Interviewer: What is the target, and where does the binder sit?

Designer: It is an adhesin domain-containing protein from Microbacterium imperiale, possibly just one domain of it. The site is a pair of strands and their adjoining loops near the start of the chain. All structures and effects on binding here are computed predictions, not laboratory measurements.

Interviewer: The target sequence is: MCVAGVVALRGSDTDLSFSGECDRVEIEGAGLDVDLSDARVATVVVRGDRIEVDLADVDALEVTGQAADIDADMIGSLSVAGDRNVVDGDEISAVSVSGNDNRVHADRLGSVEQAGDRNDIRPD

The starting design, a 64-residue minibinder, is: KLKVEFFKNGEKLKPELKKDSVEIDLTEPGTYILRIYDKKKGGKLILEVTITIKSKFRLKVKLK

Folding the sequences together gives this model.
């Protein structure tokens, strides 16, 4: 079905930018700064620590780890698992958060499911 | 300077290198691997990008 258009990043302390269209981008590591704001990506997966990502629109965003900092325009479904992750968007249609001290803000925020402590999930 | 390996379908290629960045236009379908090593850290691998594309795709990788 959809095997093409996959980008897998593994590394640390590096800035990257992408343009074009891609089905899936997987980001794993520490201290990565990834600019996808000029790209069209259906699914973005972030795993690790202190990863920053700039997005435009994304159908699905999955974050696992610590201290991610992600900005987007529109997110269809957002899944956050871990601690101290921050996600800001213009619109997020569905959010699932597990863990502690996570922050999810959007101008328009749809459904929210959360577990854990001290999470801040609300519209701006 | 950057130490870089770049492969298309397992075949080693030479990408265009700039002082602190690598820019790659991927115009054909295939599986591509880009590996970047840090000379200051004893040649340690610092970044690996694996790209599988069906059609035209542009990738620009800029390192700090």
């Amino acid at each position: 079905m959809c095997v093409a258009g996959v980008v897998a990043l593994r590394g640390s302390d590096t800035d990257l930018s992408f343009s074009g269209e891609c089905d899936r981008v997987e980001i794993e590591g520490a201290g990565l700064d990834v600019d996808l704001s000029d790209a069209r990506v259906a699914t973005v997966v972030v795993r690790g620590d202190r990863i920053e990502v700039d997005l435009a629109d994304v159908d699905a965003l999955e974050v696992t780890g610590q201290a991610a900092d992600i900005d987007a325009d529109m997110i269809g479904s957002l899944s956050v698992a871990g601690d101290r992750n921050v996600v800001d968007g213009d619109e997020i249609s569905a959010v699932s958060v597990s863990g502690n001290d996570n922050r999810v803000h959007a101008d328009r925020l749809g459904s929210v499911e959360q577990a854990g402590d001290r999470n801040d999930i609300r519209p701006d | 300077k950057l130490k870089v390996e770049f492969f298309k379908n397992g075949e080693k290629l030479k990408p265009e290198l700039k002082k602190d960045s690598v820019e790659i236009d991927l115009t054909e379908p295939g599986t591509y691997i880009l590996r970047i090593y840090d000379k200051k850290k004893g040649g340690k691998l610092i970044l690996e990008v694996t790209i599988t594309i069906k059609s035209k795709f542009r990738l620009k990788v800029k390192l700090k």

How do they meet?

Designer: Binder strand 4 forms backbone hydrogen bonds along target G5 to S12, and strand 5 pairs with target S17. Their hydrophobic side chains rest against target V7, L9, L16 and F18. Each step alters the best design so far, the incumbent.

Interviewer: True or false: L47E with L59W strengthens binding.

Designer: False; predicted binding gets much weaker. Binder L47, on strand 4, touches target L16, and L59, on strand 5, touches target F18. The variant cannot be placed reliably. A charge in a hydrophobic contact could be costly, as could an oversized ring, but the two effects cannot be separated.

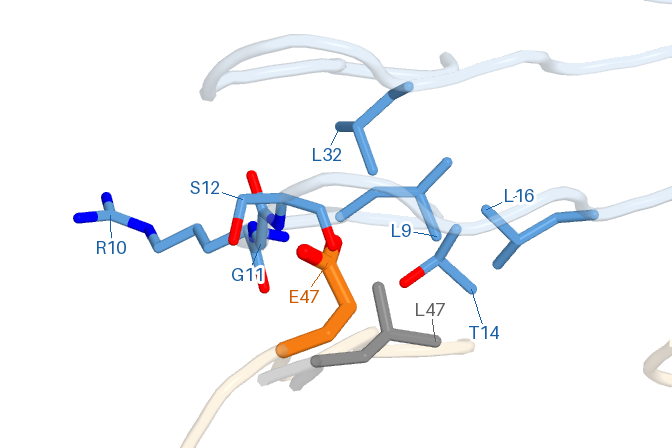
L47E is overlaid on the earlier pose near target L9 and L16, with the old side chain gray, the new one orange and target residues blue. Only one of the repeated predictions is pictured each time, with dashes for its possible hydrogen bonds; a bond that most other predictions lack is treated as absent in the text.

Interviewer: Give a verdict on I46L with E48N: tighter, looser, or the same?

Designer: Looser, the prediction says. These strand 4 positions originally pair with the backbone of target S12 and R10. The new residues could in principle do likewise, but no dependable arrangement emerges, so the contacts leave the loss unexplained.

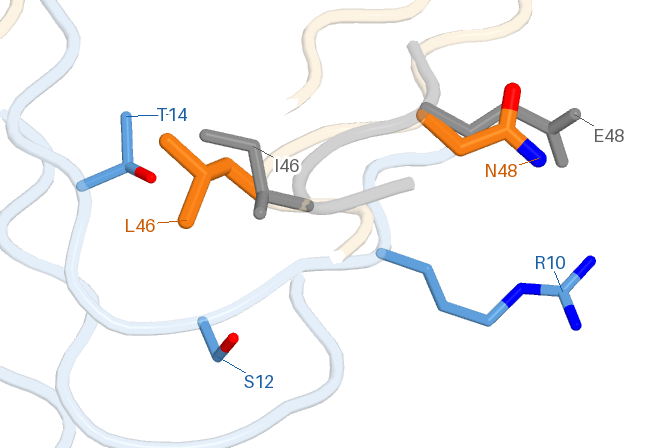
I46L and E48N are shown with target R10, S12 and T14.

Interviewer: Rate K64L: helps, hurts, or neutral?

Designer: It hurts predicted binding. The binder's terminal lysine lies against target D13, T14 and D15, forming a salt bridge with D15. With leucine, the binder's placement is uncertain. This acidic patch probably prefers a positive side chain to a greasy one.

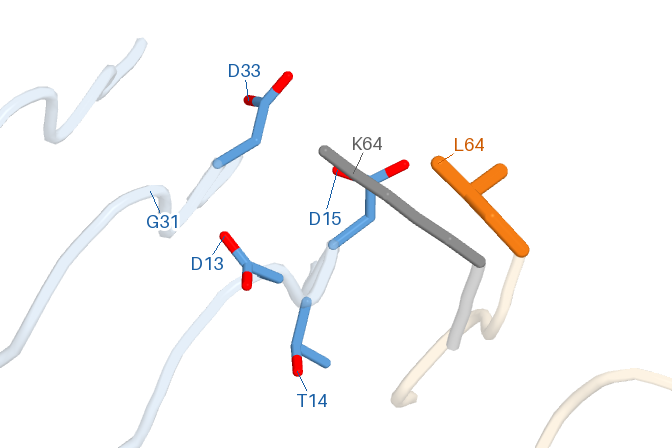
K64L is overlaid on the earlier pose beside target D13, T14 and D15.

Interviewer: True or false: V49I with K60G improves binding.

Designer: False; modelled binding weakens, and the starting design remains the incumbent. Binder V49, on strand 4, touches target L9, while K60, on strand 5, pairs with target S17. The variant has no trustworthy pose. Glycine may make its strand too flexible, or isoleucine may crowd its neighbors.

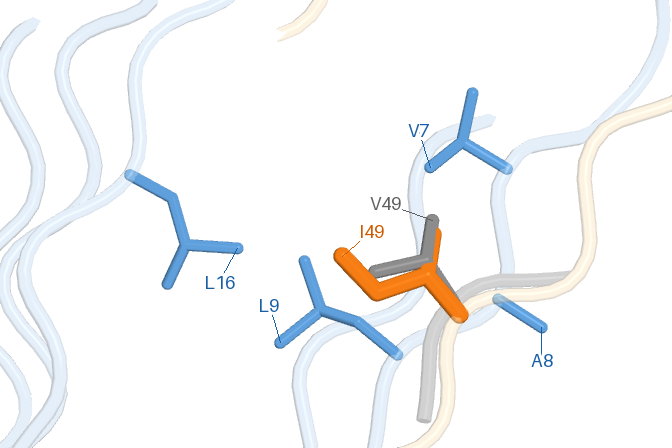
V49I is shown with target V7, L9 and L16.

Interviewer: Your verdict on K54N: tighter, looser, or the same?

Designer: Tighter, as computed, so it becomes the incumbent. The lysine in this binder loop only grazes target C2 through G5. Asparagine settles against target A4, gaining backbone pairing and further hydrogen bonding to that residue's main chain. A short amide seems well suited to exposed backbone.

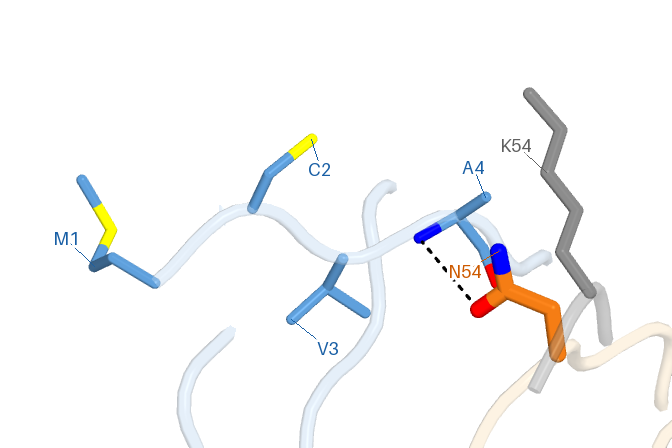
K54N is shown beside target C2, V3 and A4.

Interviewer: How do you rate I46V with K64N?

Designer: The pair hurts predicted binding and is dropped. Binder V46 keeps the pairing with target S12. N64 hydrogen-bonds to target D13 and D15 but loses lysine's bond to the backbone of target G31, and binder N54 loses its bonds to target A4. Removing the positive charge is a plausible cause, consistent with K64L, though valine may contribute.

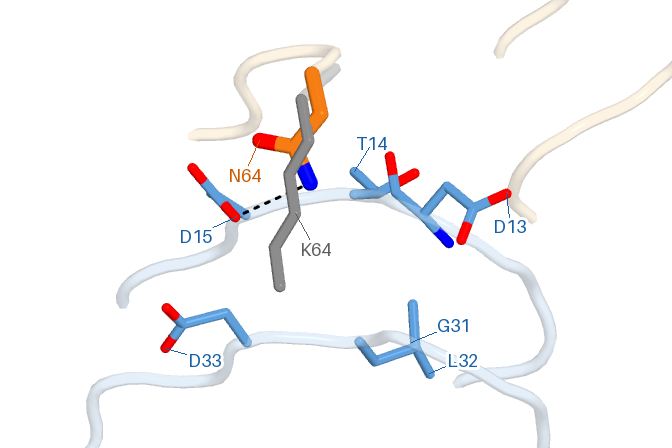
K64N is shown with target D13, D15 and G31.

Interviewer: True or false: I51M with T52D strengthens binding.

Designer: True, predicted binding improves, and both strand 4 substitutions carry forward. Methionine rests on target V7, as isoleucine does. Backbone pairing at binder position 52, limited to target V6 beforehand, extends to G5. Binder F57 also gains contact with target E21, while N54 loses its pairing with target A4. Better strand pairing may contribute, but neither substitution is tested alone.

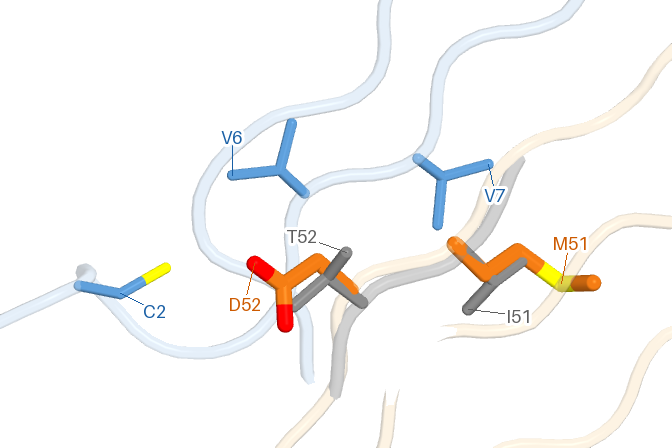
T52D and I51M are shown with target C2, V6 and V7.

Interviewer: Tighter, looser, or the same with I53L and K64R?

Designer: Tighter in the prediction, making this the incumbent. Binder position 53, on strand 4, only brushes the target with either residue. Arginine retains the salt bridge to target D15 and the bond to target G31, though backbone pairing with target D13 goes. Binder N54 gains hydrogen bonds to target V3 and A4, and binder S55 to A4. That better-anchored loop may explain the gain, whichever substitution produces it.

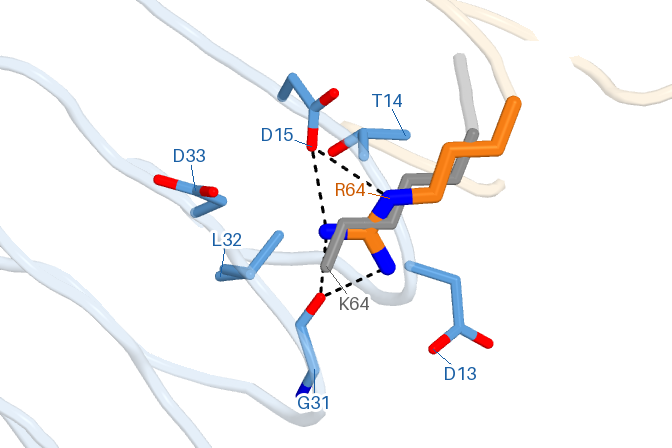
K64R is shown with target D13, D15 and G31.

Interviewer: Does N54D with R64A help, hurt, or do neither?

Designer: It hurts modelled binding badly and is discarded. Binder D54 touches target V3 but lacks asparagine's hydrogen bonds, and S55 lets go of target A4. Alanine at the binder's end hardly reaches the acidic patch, losing the links to target D15 and G31. Neither new side chain can donate a hydrogen bond, so two anchors probably suffer together.

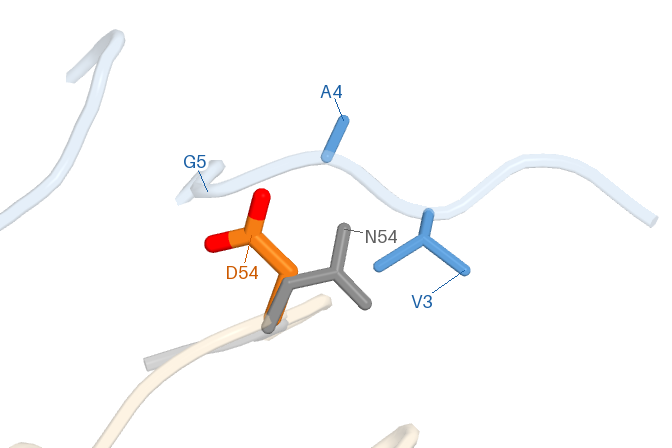
N54D is shown beside target V3, A4 and G5.

Interviewer: True or false: E48Y with S55Y tightens binding.

Designer: False; binding is expected to be far weaker, so the incumbent stays. Binder Y48 keeps backbone pairing with target R10, although it cannot complement that arginine's charge as glutamate can. Binder S55 bonds to the backbone of target A4 and E21, whereas Y55 merely skims E21, and N54 loses its pairing with target A4. The ring may be too bulky for this loop.

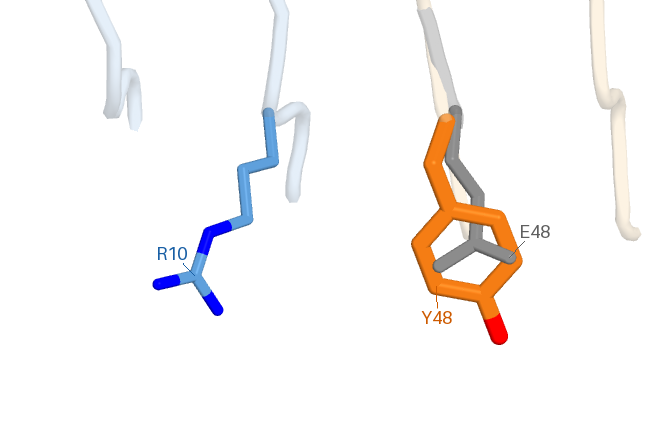
E48Y is shown beside target R10.

Interviewer: What is the verdict on L47V with M51F?

Designer: Much looser, by prediction, and neither is kept. Shortening binder residue 47 moves its contact from target L16 to L9 and G11, while binder V49 loses target L9. F51 still rests on target V7, but binder N54 and S55 lose bonds to target A4. Hydrophobic character alone appears insufficient along strand 4; shape probably matters too.

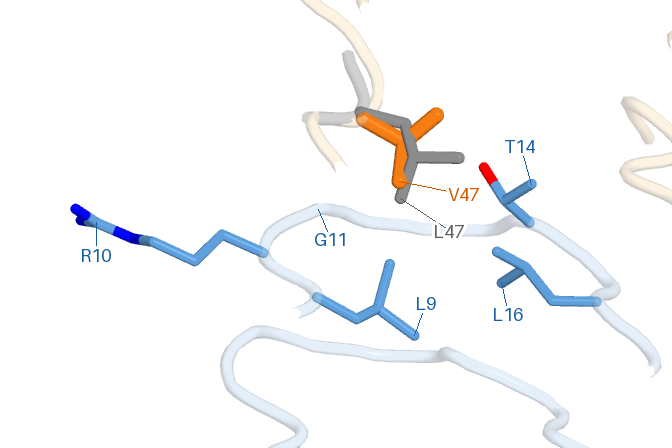
L47V is shown with target L9, G11 and L16.

Interviewer: Rate T50I with F57A: helps, hurts, or neutral?

Designer: It helps predicted binding, and both join the incumbent. Binder I50, a residue that favors strands, keeps backbone pairing with target A8 but lacks threonine's additional bond there. On strand 5, F57 spreads over target V7 and F18 through C22, whereas alanine touches only F18. Binder L53 now reaches target F18 too. S55 loses its bonds to target A4 and E21, and N54 trades backbone pairing for another hydrogen bond to target A4. Removing the ring may let the binder repack, but isoleucine could also supply the gain.

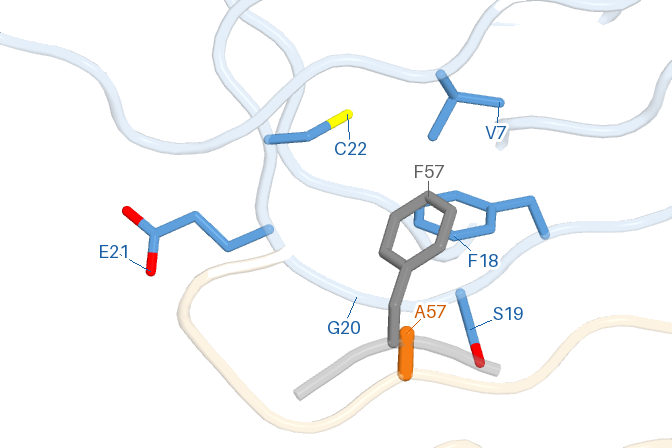
F57A is shown with target V7 and F18 through C22.

Interviewer: True or false: L59A alone strengthens binding.

Designer: False; computed binding gets weaker, so leucine stays. Either side chain makes only glancing contact near target S17. However, binder L47 loses target L16, and V49 takes up that contact. I infer that leucine supports the binder's own packing and so positions its neighbors.

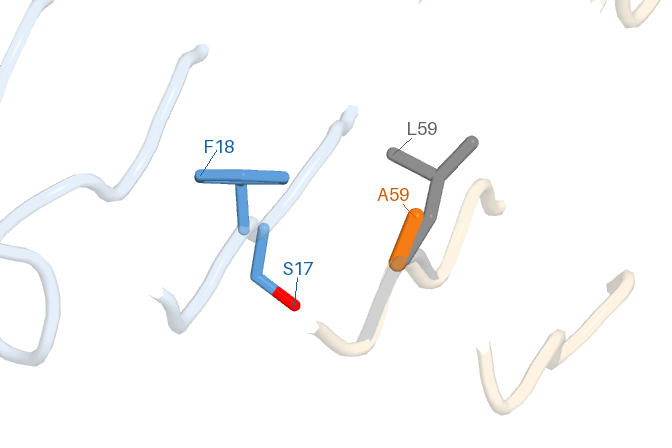
L59A is shown beside target S17 and F18.

Interviewer: Give a verdict on K14P with A57F.

Designer: Looser, as modelled, and the pair is rejected. Binder position 14 lies in a loop with no lasting target contact before or after. The restored F57 regains its broad contacts, and binder S55 its hydrogen bonds, but L53 leaves target F18 and L63 leaves target T14. Either that repacking or proline's constraint on the backbone could be responsible.

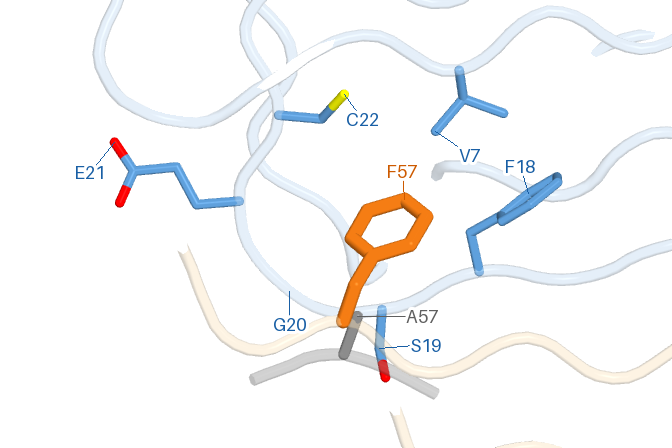
A57F is shown with target V7 and F18 through C22.

Interviewer: And how do you rate A57F with V4A?

Designer: Neutral; predicted binding is essentially unchanged, and the incumbent stands. Binder position 4, on strand 1, has no steady contact with the target either way. F57 spreads out again, and the same L53 and L63 contacts disappear. Unless V4A compensates for something, phenylalanine is tolerated, which casts suspicion on K14P and cautions against crediting the earlier gain to F57A alone.

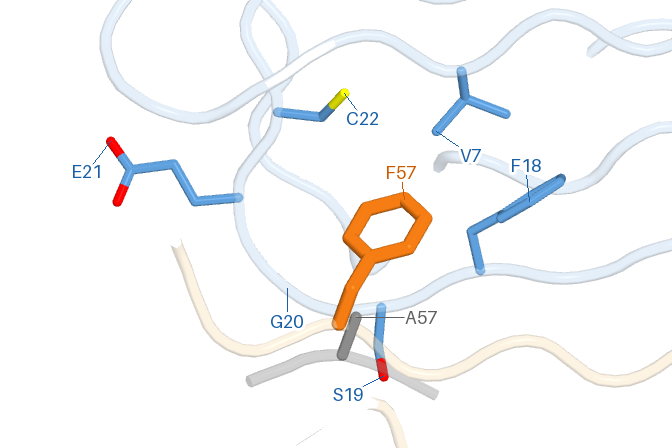
A57F is shown near target V7, F18, E21 and C22.

Interviewer: True or false: L59A with K60R improves binding.

Designer: False; predicted binding weakens, and neither is retained. Binder R60 keeps the backbone pairing with target S17, while A59 scarcely meets target S17 and F18. Binder R64 gains contact with target T14, but L47 again yields target L16 to V49. This resembles L59A alone, suggesting that arginine does not repair the packing.

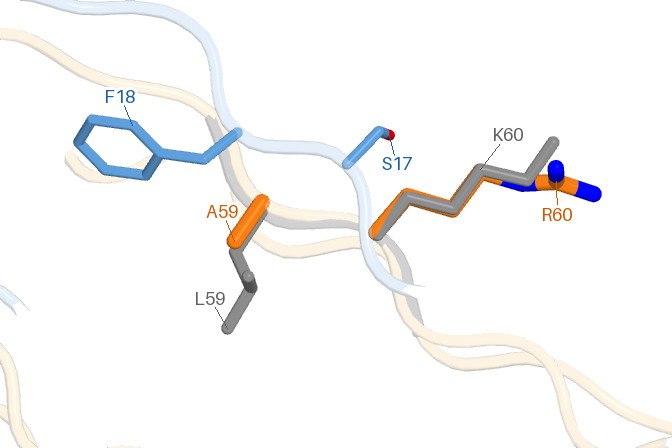
K60R and L59A are shown with target S17 and F18.

Interviewer: Which design comes out best overall?

Designer: The one carrying T50I, I51M, T52D, I53L, K54N, F57A and K64R. It is predicted to bind far better than the start, with a confidently modelled interface.

Its sequence is: KLKVEFFKNGEKLKPELKKDSVEIDLTEPGTYILRIYDKKKGGKLILEVIMDLNSKARLKVKLR

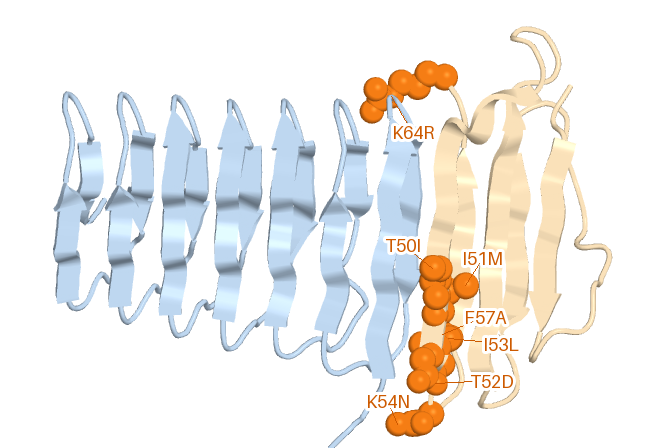
The whole final complex shows the target in pale blue and the binder in pale orange, with side chains that differ from the start as orange spheres.

Interviewer: So what does this target want from a binder?

Designer: The predictions favor two strands paired with the target's backbone: binder positions 46, 48, 50 and 52 against target S12, R10, A8 and V6, and binder 58, 60 and 62 against target S19, S17 and D15. They favor well-fitted nonpolar side chains between these, with binder L47 and V61 on target L16, V49 on target L9, M51 on target V7, and L53 and A57 on target F18. Binder L59 appears to support that layer, while a large ring at 57 seems unnecessary.

Around the edges, they favor asparagine at binder 54 for the backbone of target A4, a long positive side chain at 64 for target D15, and glutamate at 48, which forms a salt bridge with target R10. Single substitutions argue against leucine at binder 64 and alanine at 59. Paired substitutions warn, less conclusively, against charging or shortening 47, glycine at 60, aspartate at 54, and aromatic rings at 48, 51, 55 or 59.